# Nanobody mutations at the HDDC2 interface

The target is the 5'-deoxynucleotidase HDDC2.

Target sequence: MASVSSATFSGHGARSLLQFLRLVGQLKRVPRTGWVYRNVQRPESVSDHMYRMAVMAMVIKDDRLNKDRCVRLALVHDMAECIVGDIAPADNIPKEEKHRREEEAMKQITQLLPEDLRKELYELWEEYETQSSAEAKFVKQLDQCEMILQASEYEDLEHKPGRLQDFYDSTAGKFNHPEIVQLVSELEAERSTNIAAAASEPHS

Starting nanobody, numbered sequentially rather than by an antibody scheme: EVQLVESGGGLVQAGESLRLSCAASGSTSFISIMGWYRQPPGKQREGVAAINIGDNTVYAESVKGRFAISKANAKNTVYLQMNSLRPEDTAVYYCKVVKDRDQYWGQGTQVTVSS

Predicted complex (target, then binder):
Amino acid sequence: MASVSSATFSGHGARSLLQFLRLVGQLKRVPRTGWVYRNVQRPESVSDHMYRMAVMAMVIKDDRLNKDRCVRLALVHDMAECIVGDIAPADNIPKEEKHRREEEAMKQITQLLPEDLRKELYELWEEYETQSSAEAKFVKQLDQCEMILQASEYEDLEHKPGRLQDFYDSTAGKFNHPEIVQLVSELEAERSTNIAAAASEPHS
Amino acid sequence: EVQLVESGGGLVQAGESLRLSCAASGSTSFISIMGWYRQPPGKQREGVAAINIGDNTVYAESVKGRFAISKANAKNTVYLQMNSLRPEDTAVYYCKVVKDRDQYWGQGTQVTVSS
């Protein structure tokens, strides 16, 4: 007579963690829709964008903010896009429907994690979505700053100064954090020099 | 490798409709974005509409409300419904798909809108 006395197997073990990591890993394969639409040759992925935002959160000083929270917000805020894709600001989807799709995706992604991590990641996403903290508001400005930095790098790579001006125009009036304003001012000054230099070149 | 086959172009009168389709075949796993571009006579190629994996869409301002992009995932096919066509919509229309960050183009289909 033999009995199997105990199984230590649980539903949130290594298998569920692998599934979570594979879903999040799809962010490496989701290109940013705005660049694709504008026919940029090598469009960045959503994860490329989120990574540089997190780096910016680490290096742009503000002693009044929780730096670790800002980094986590940057890494979590677009996780839903592994399922719903990048939703461009000019799309036809009402904000309520966008929120519903992203919320459903976040629940689907985070249910693969143990309860404490599920709650933590979902709350970070919600904090960003609702802009309910100084950290979330700061990370929103990083999002826009990273976008225009990326736009300038595409213009340089493709030798087409000013081509992506519409992305710059879309950020008008949206920067108010002093350190971000200074960074954007330097970027815009550098870019203006490049545009002016291209306008003075004879013939193509 | 992804191969794209476009269809549905032609000659129509102003105010009429056309539906373009573009079927992707070959190595079609993880197509993240499908879209339509057009090249009017004597002009550069411009974006018309795009749709992503989550069915989010973007449109050129000049076509909003008249054109609708959609896809059939099971067929790896993207469609462009073009309503209330105008002579300025005359162009070669190109399909583009993005797979694993690589971009693939169709050969184009002519749309001509006469007054």

All structures and outcomes here are computed by a prediction model, not measured, and real binding may differ.

## The CDR loops at target V84, D48 and R29

The starting nanobody serves as the template, and the first mutant is G54→E, in CDR2. The glycine's backbone hydrogen-bonds to the backbone of target V84 and to target R101. The modelled interface deteriorates, and the mutant cannot be placed reliably on the target. Glutamate might have paired with the arginine, but such a close backbone approach probably leaves little room for it.

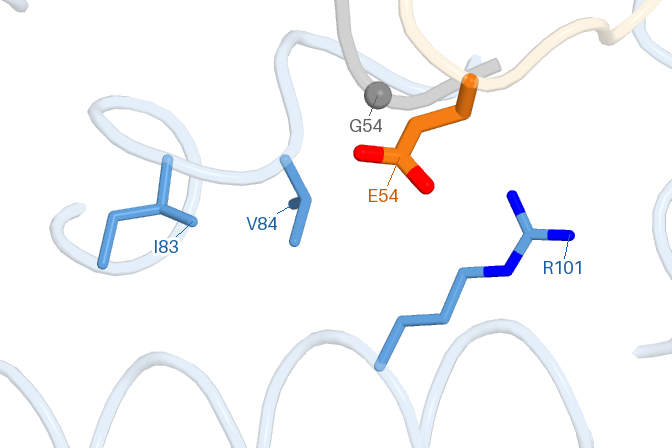
G54→E beside target I83, V84 and R101, with the old side chain in gray, the new one in orange and target residues in blue. Here and below, any dashes link polar atoms that lie close in one sampled model; a bond that most other predictions lack is treated as absent in the text.

R101→Y changes the binder's own R101, in CDR3, which rests against target S45 and forms a salt bridge with D48. Predicted affinity falls sharply. No dependable pose emerges, so the cause is uncertain, though a broad, rigid ring may fit badly where a flexible chain lay.

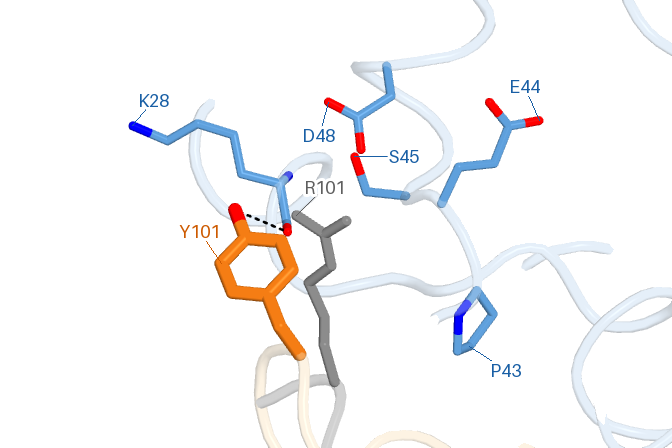
Binder R101→Y among target K28, P43, E44, S45 and D48.

G54→N puts a neutral amide on the glycine that bonds to target V84 and R101. This mutant scores below the template and has no trustworthy placement. Since an uncharged residue also fares poorly, size looks a likelier obstacle than charge.

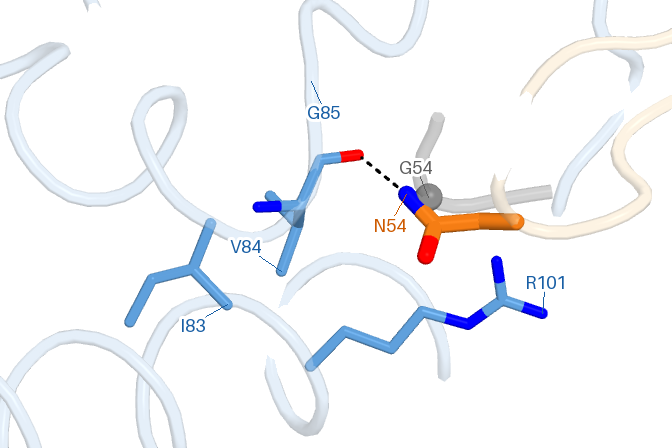
G54→N near target I83, V84, G85 and R101.

In CDR1, F30→L replaces a ring that lies across target Q26, R29 and V30. The mutation is predicted to diminish binding, and the model settles on no clear pose. Leucine is still hydrophobic, so hydrophobicity alone seems insufficient, and its shorter, branched shape may cover this surface less well.

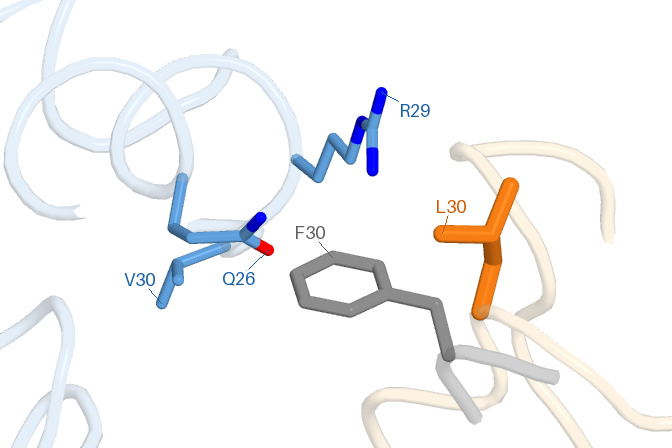
F30→L next to target Q26, R29 and V30.

D100→E lengthens the CDR3 acid that forms a salt bridge with target R29. By the model, the mutant is less likely to bind, and its position on the target is uncertain. The charge is unchanged, which suggests that the reach of the carboxylate matters.

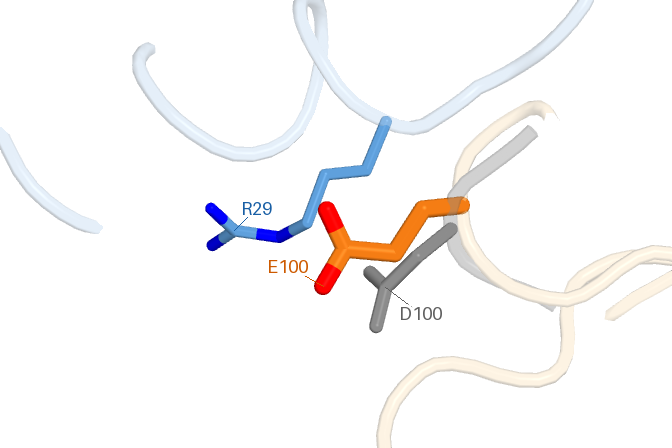
D100→E beside target R29.

S32→L/R101→N alters CDR1 and CDR3 together. Binder S32 touches target P31, while binder R101 meets target S45 and D48. The pair scores far below the template and yields no reliable complex. Leucine could crowd the proline and asparagine gives up the salt bridge, but their effects cannot be separated.

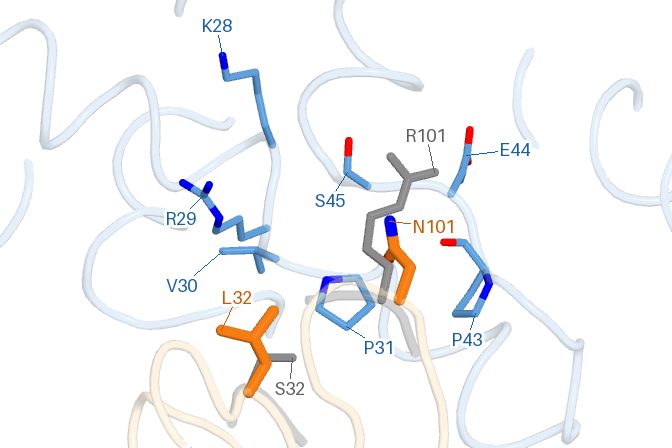
S32→L/R101→N with target K28, R29, V30, P31 and P43 to S45.

## CDR2 and the target surface from V84 to R101

G54→S/N56→F changes neighboring CDR2 positions. G54 bonds through its backbone to target V84 and R101. N56 hydrogen-bonds to the V84 backbone and to target R101, and it also leans on I87 and I93. The modelled interface improves, and this mutant becomes the template.

S54 keeps hydrogen bonds to both of glycine's partners and also nestles against V84. F56 trades asparagine's hydrogen bonds for packing against target I87, A90, I93 and K98. Elsewhere, binder Q103 gains contact with target P43, while F30 loses Q26 and S32 loses P31. A ring plausibly suits this largely nonpolar patch, and serine appears small enough for its site, though neither mutation can be credited alone.

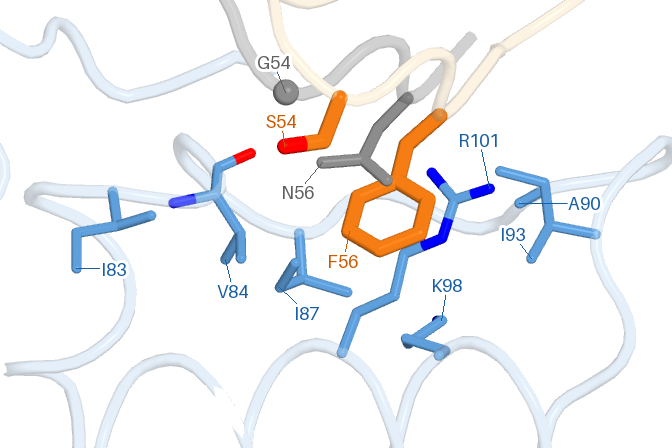
G54→S/N56→F with target V84, I87, A90, I93, K98 and R101.

S54→Y puts a large aromatic residue in place of the serine held against target V84 and R101. Predicted affinity drops. The nanobody adopts a different pose, with Y54 against target R22, L23 and Q26. The ring probably cannot be accommodated at the original site.

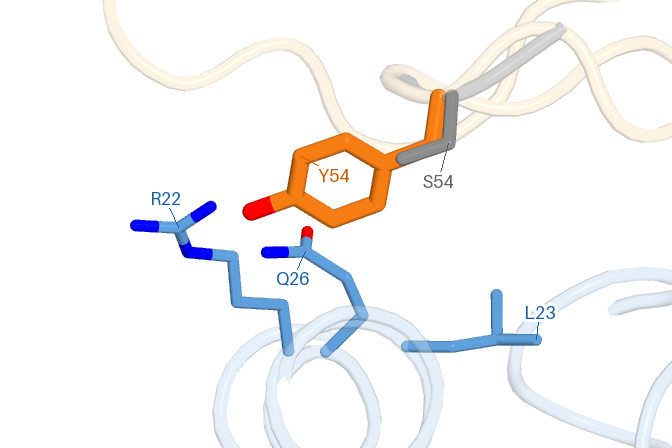
S54→Y near target R22, L23 and Q26, with the old binder laid onto the new pose.

## CDR2 and CDR3 at target D91, R29 and P31

Y59→K/D100→Y removes a CDR2 tyrosine that now touches target D91, along with the aspartate that lies against R29 and pairs with its charge. The modelled interface deteriorates badly, leaving no credible pose. Losing the salt bridge is a plausible cause, but the lysine may also contribute.

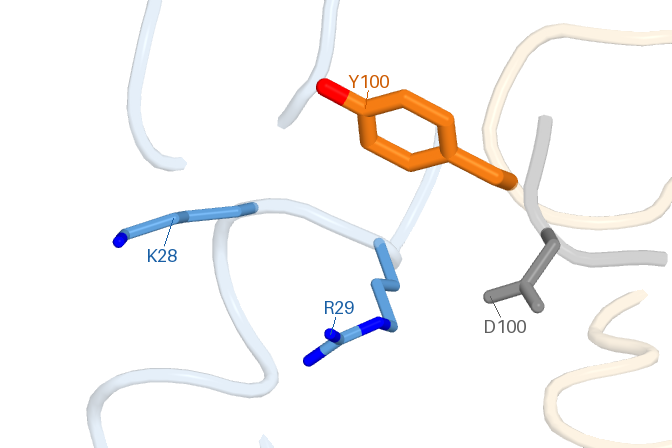
The D100→Y mutation beside target K28 and R29.

V98→P, in CDR3, replaces a valine that sits against target P31 and V36. The model finds this mutant much less likely to bind and cannot place it with confidence. Proline restricts the backbone and lacks an amide hydrogen, so it may distort CDR3 as well as disturb the local packing.

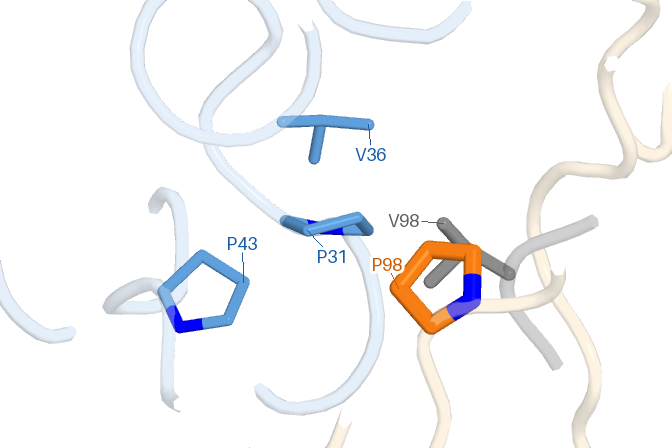
Binder V98→P near target P31, V36 and P43.

## The CDR2 strands at target Y37 and D91

Y59→G removes the side chain that contacts target D91. The mutation is predicted to boost binding and is carried into the template. The backbone of G59 now hydrogen-bonds to D91. Removing the ring may let the target's loop approach the main chain more closely.

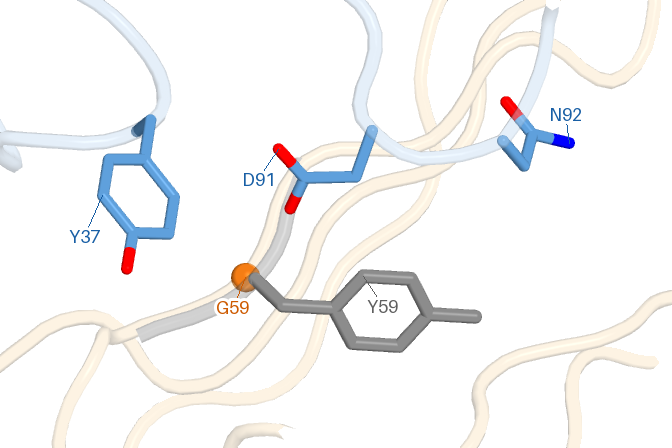
Y59→G with target Y37, D91 and N92.

A50→L enlarges a CDR2 residue that only grazes target Y37 and I87. Predicted affinity rises, and the template takes on the leucine. L50 packs against target V36 and Y37, probably filling nonpolar space that alanine left open. The gain comes even though binder Y37 and V58 lose their packing against target Y37, and binder N52 loses its contact with I87.

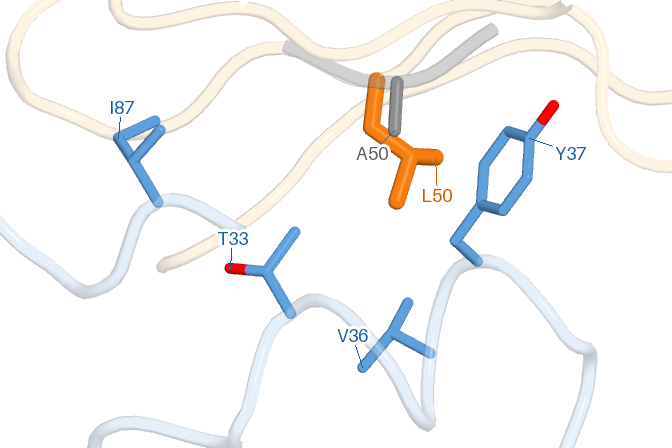
A50→L among target T33, V36, Y37 and I87.

## CDR2 from target V84 to N92

S54→I swaps the serine that bonds to target V84 and R101 for a branched hydrophobic residue. It scores far below the template, with no convincing placement. Glutamate, asparagine, tyrosine and isoleucine differ widely in chemistry, yet all are larger than serine, which points to a limit on space.

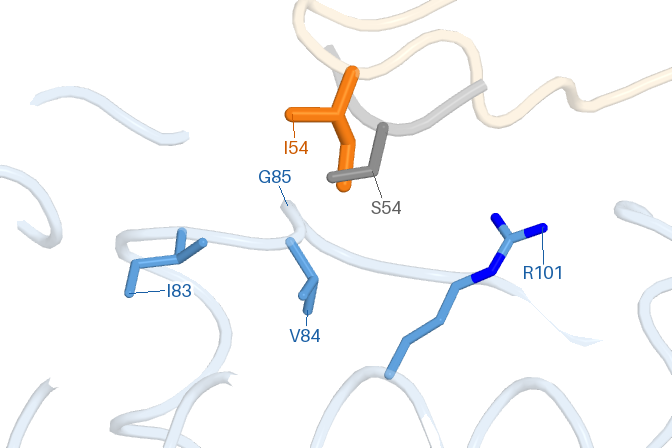
S54→I beside target I83, V84, G85 and R101.

L50→R/T57→Y replaces the leucine on target V36 and Y37, together with a threonine that just brushes D91 and N92. The pair is predicted to diminish binding greatly.

R50 packs against and hydrogen-bonds to target Y37 and forms a salt bridge with D91, but it no longer touches V36. Y57 finds no consistent partner. Binder V58 gains contact with D91, and binder D102 pairs with target R42, which also brings its positive charge near binder R101. Meanwhile, binder Y37 and N52 lose their bonds to the backbones of target V36 and D86, respectively, and F56 leaves K98. The new salt bridges apparently fail to offset these disruptions, though either mutation could be responsible.

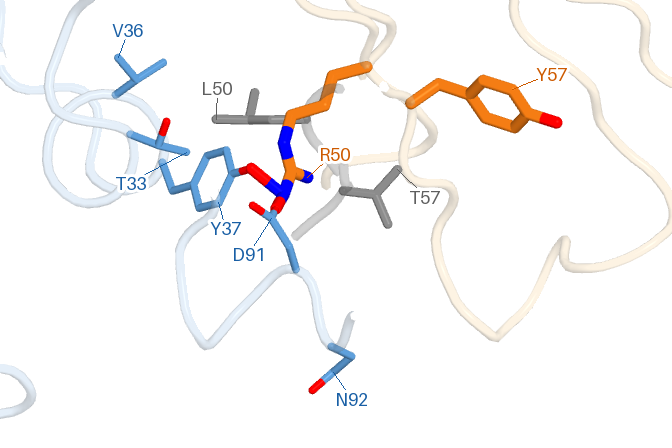
L50→R/T57→Y with target T33, V36, Y37, D91 and N92.

F56→N/D100→Q restores the original asparagine and neutralizes the CDR3 acid. In the template, F56 lies against target I87, I93, K98 and R101, and D100 pairs with R29. Predicted affinity falls steeply. N56 regains its hydrogen bonds to the V84 backbone and target R101, but of the ring's packing partners it keeps only I87. Q100 touches R29 without a salt bridge, and binder R101 loses contact with target S45. Reduced packing and the missing charge pair may both count.

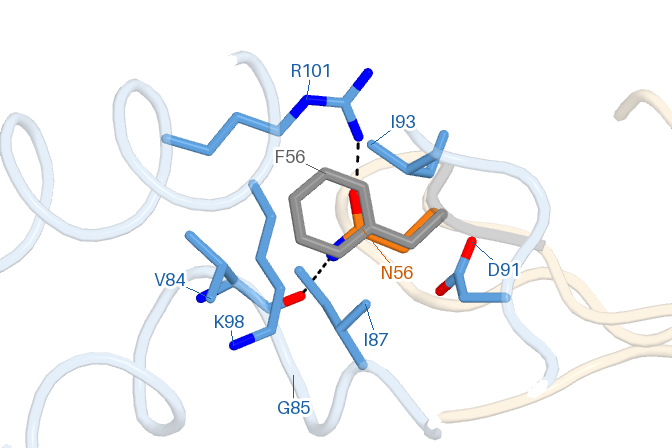
The F56→N mutation among target V84, I87, D91, I93, K98 and R101.

## CDR3 and CDR1 around target R29

R101→T shortens the binder arginine that touches target R29 and S45 and forms a salt bridge with D48. The mutant scores about level with the template, which is kept. T101 rests against target P31 instead. The D48 salt bridge therefore seems dispensable in this template, and the earlier tyrosine result may owe more to bulk than to lost charge.

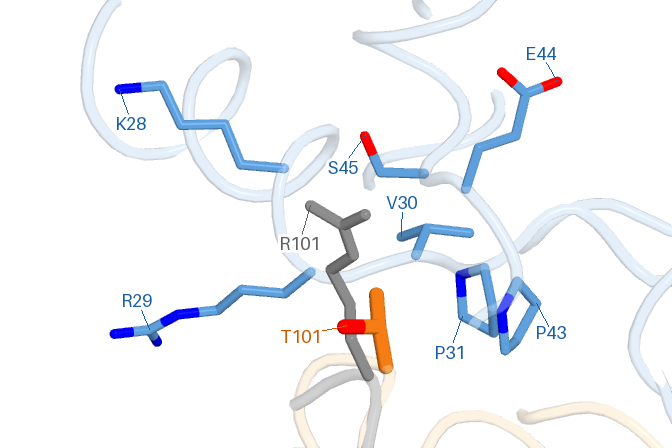
Binder R101→T with target K28 to P31 and P43 to S45.

F30→R replaces the CDR1 ring, which by now touches only target R29. Predicted binding is essentially unchanged, and the template keeps phenylalanine. R30 sits close to the like charge of R29, and the contacts do not explain why this is tolerated. The position may matter less than it did when leucine was tried and the ring still reached Q26 and V30.

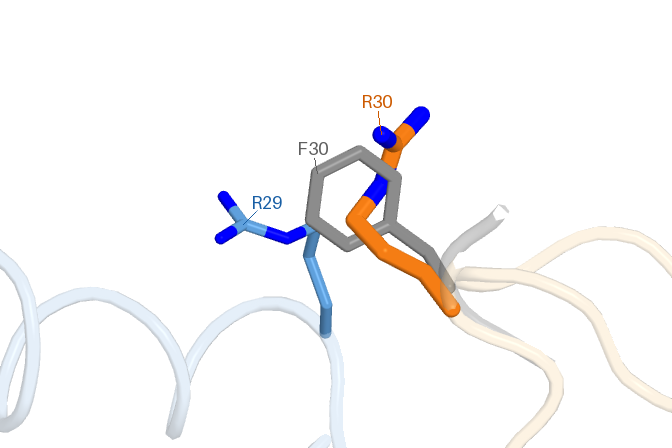
F30→R beside target R29.

## CDR2 at the target's D86 backbone

N52→Y replaces an asparagine that hydrogen-bonds to the backbones of target V84 and D86. The modelled interface deteriorates severely, and no well-defined pose remains. Tyrosine is probably too large to sit where the compact amide does and unable to reproduce its bonds.

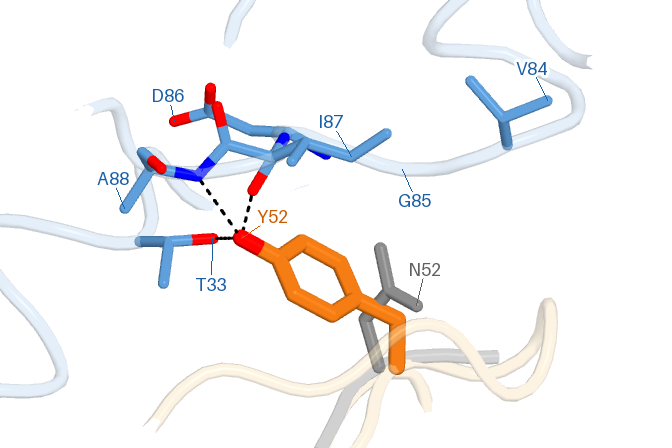
N52→Y near target T33 and V84 to A88.

## What the predictions favor at this target

The best design carries A50→L/G54→S/N56→F/Y59→G. It scores far above the starting nanobody, and its interface is predicted with confidence.

Final sequence: EVQLVESGGGLVQAGESLRLSCAASGSTSFISIMGWYRQPPGKQREGVALINISDFTVGAESVKGRFAISKANAKNTVYLQMNSLRPEDTAVYYCKVVKDRDQYWGQGTQVTVSS

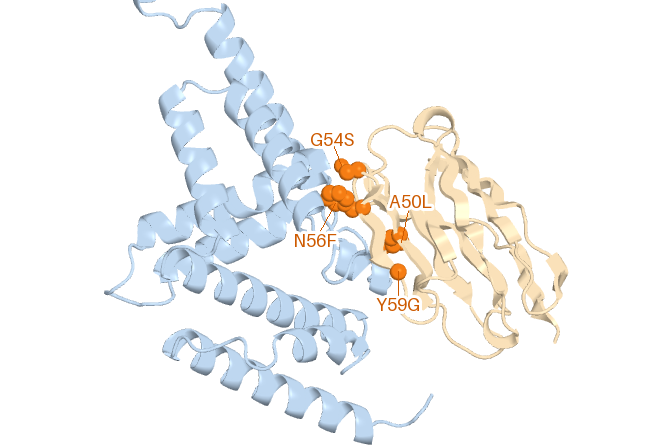
The whole final complex, with the target in pale blue, the binder in pale orange and side chains that differ from the start as orange spheres.

The predictions favor a CDR2 that combines nonpolar packing with close hydrogen bonding to the target's backbone. Binder position 50 suits a hydrophobic side chain large enough to reach target V36 and Y37. Position 52 favors its compact amide beside V84 and D86, and position 54 a very small residue, serine or glycine. Phenylalanine at 56 covers target I87, I93, K98 and R101, although its benefit is seen only alongside other changes. At 59, glycine is preferred to tyrosine.

In CDR3, the model favors valine at 98 against target V36 and the short acid D100 against R29. Binder I33, Y37, A60, K96, Q103 and W105 also contact the target's stretch from P31 to P43, but they are never varied, so their preferences are unknown. Positions 30 and 101 have some latitude, accepting arginine and threonine respectively in the final template.

The predictions argue against anything larger than serine at 54, tyrosine at 52 or 101, proline at 98 and glutamate at 100, and against leucine at 30 in the starting design. They also discourage trading nonpolar packing and backbone hydrogen bonds for new salt bridges.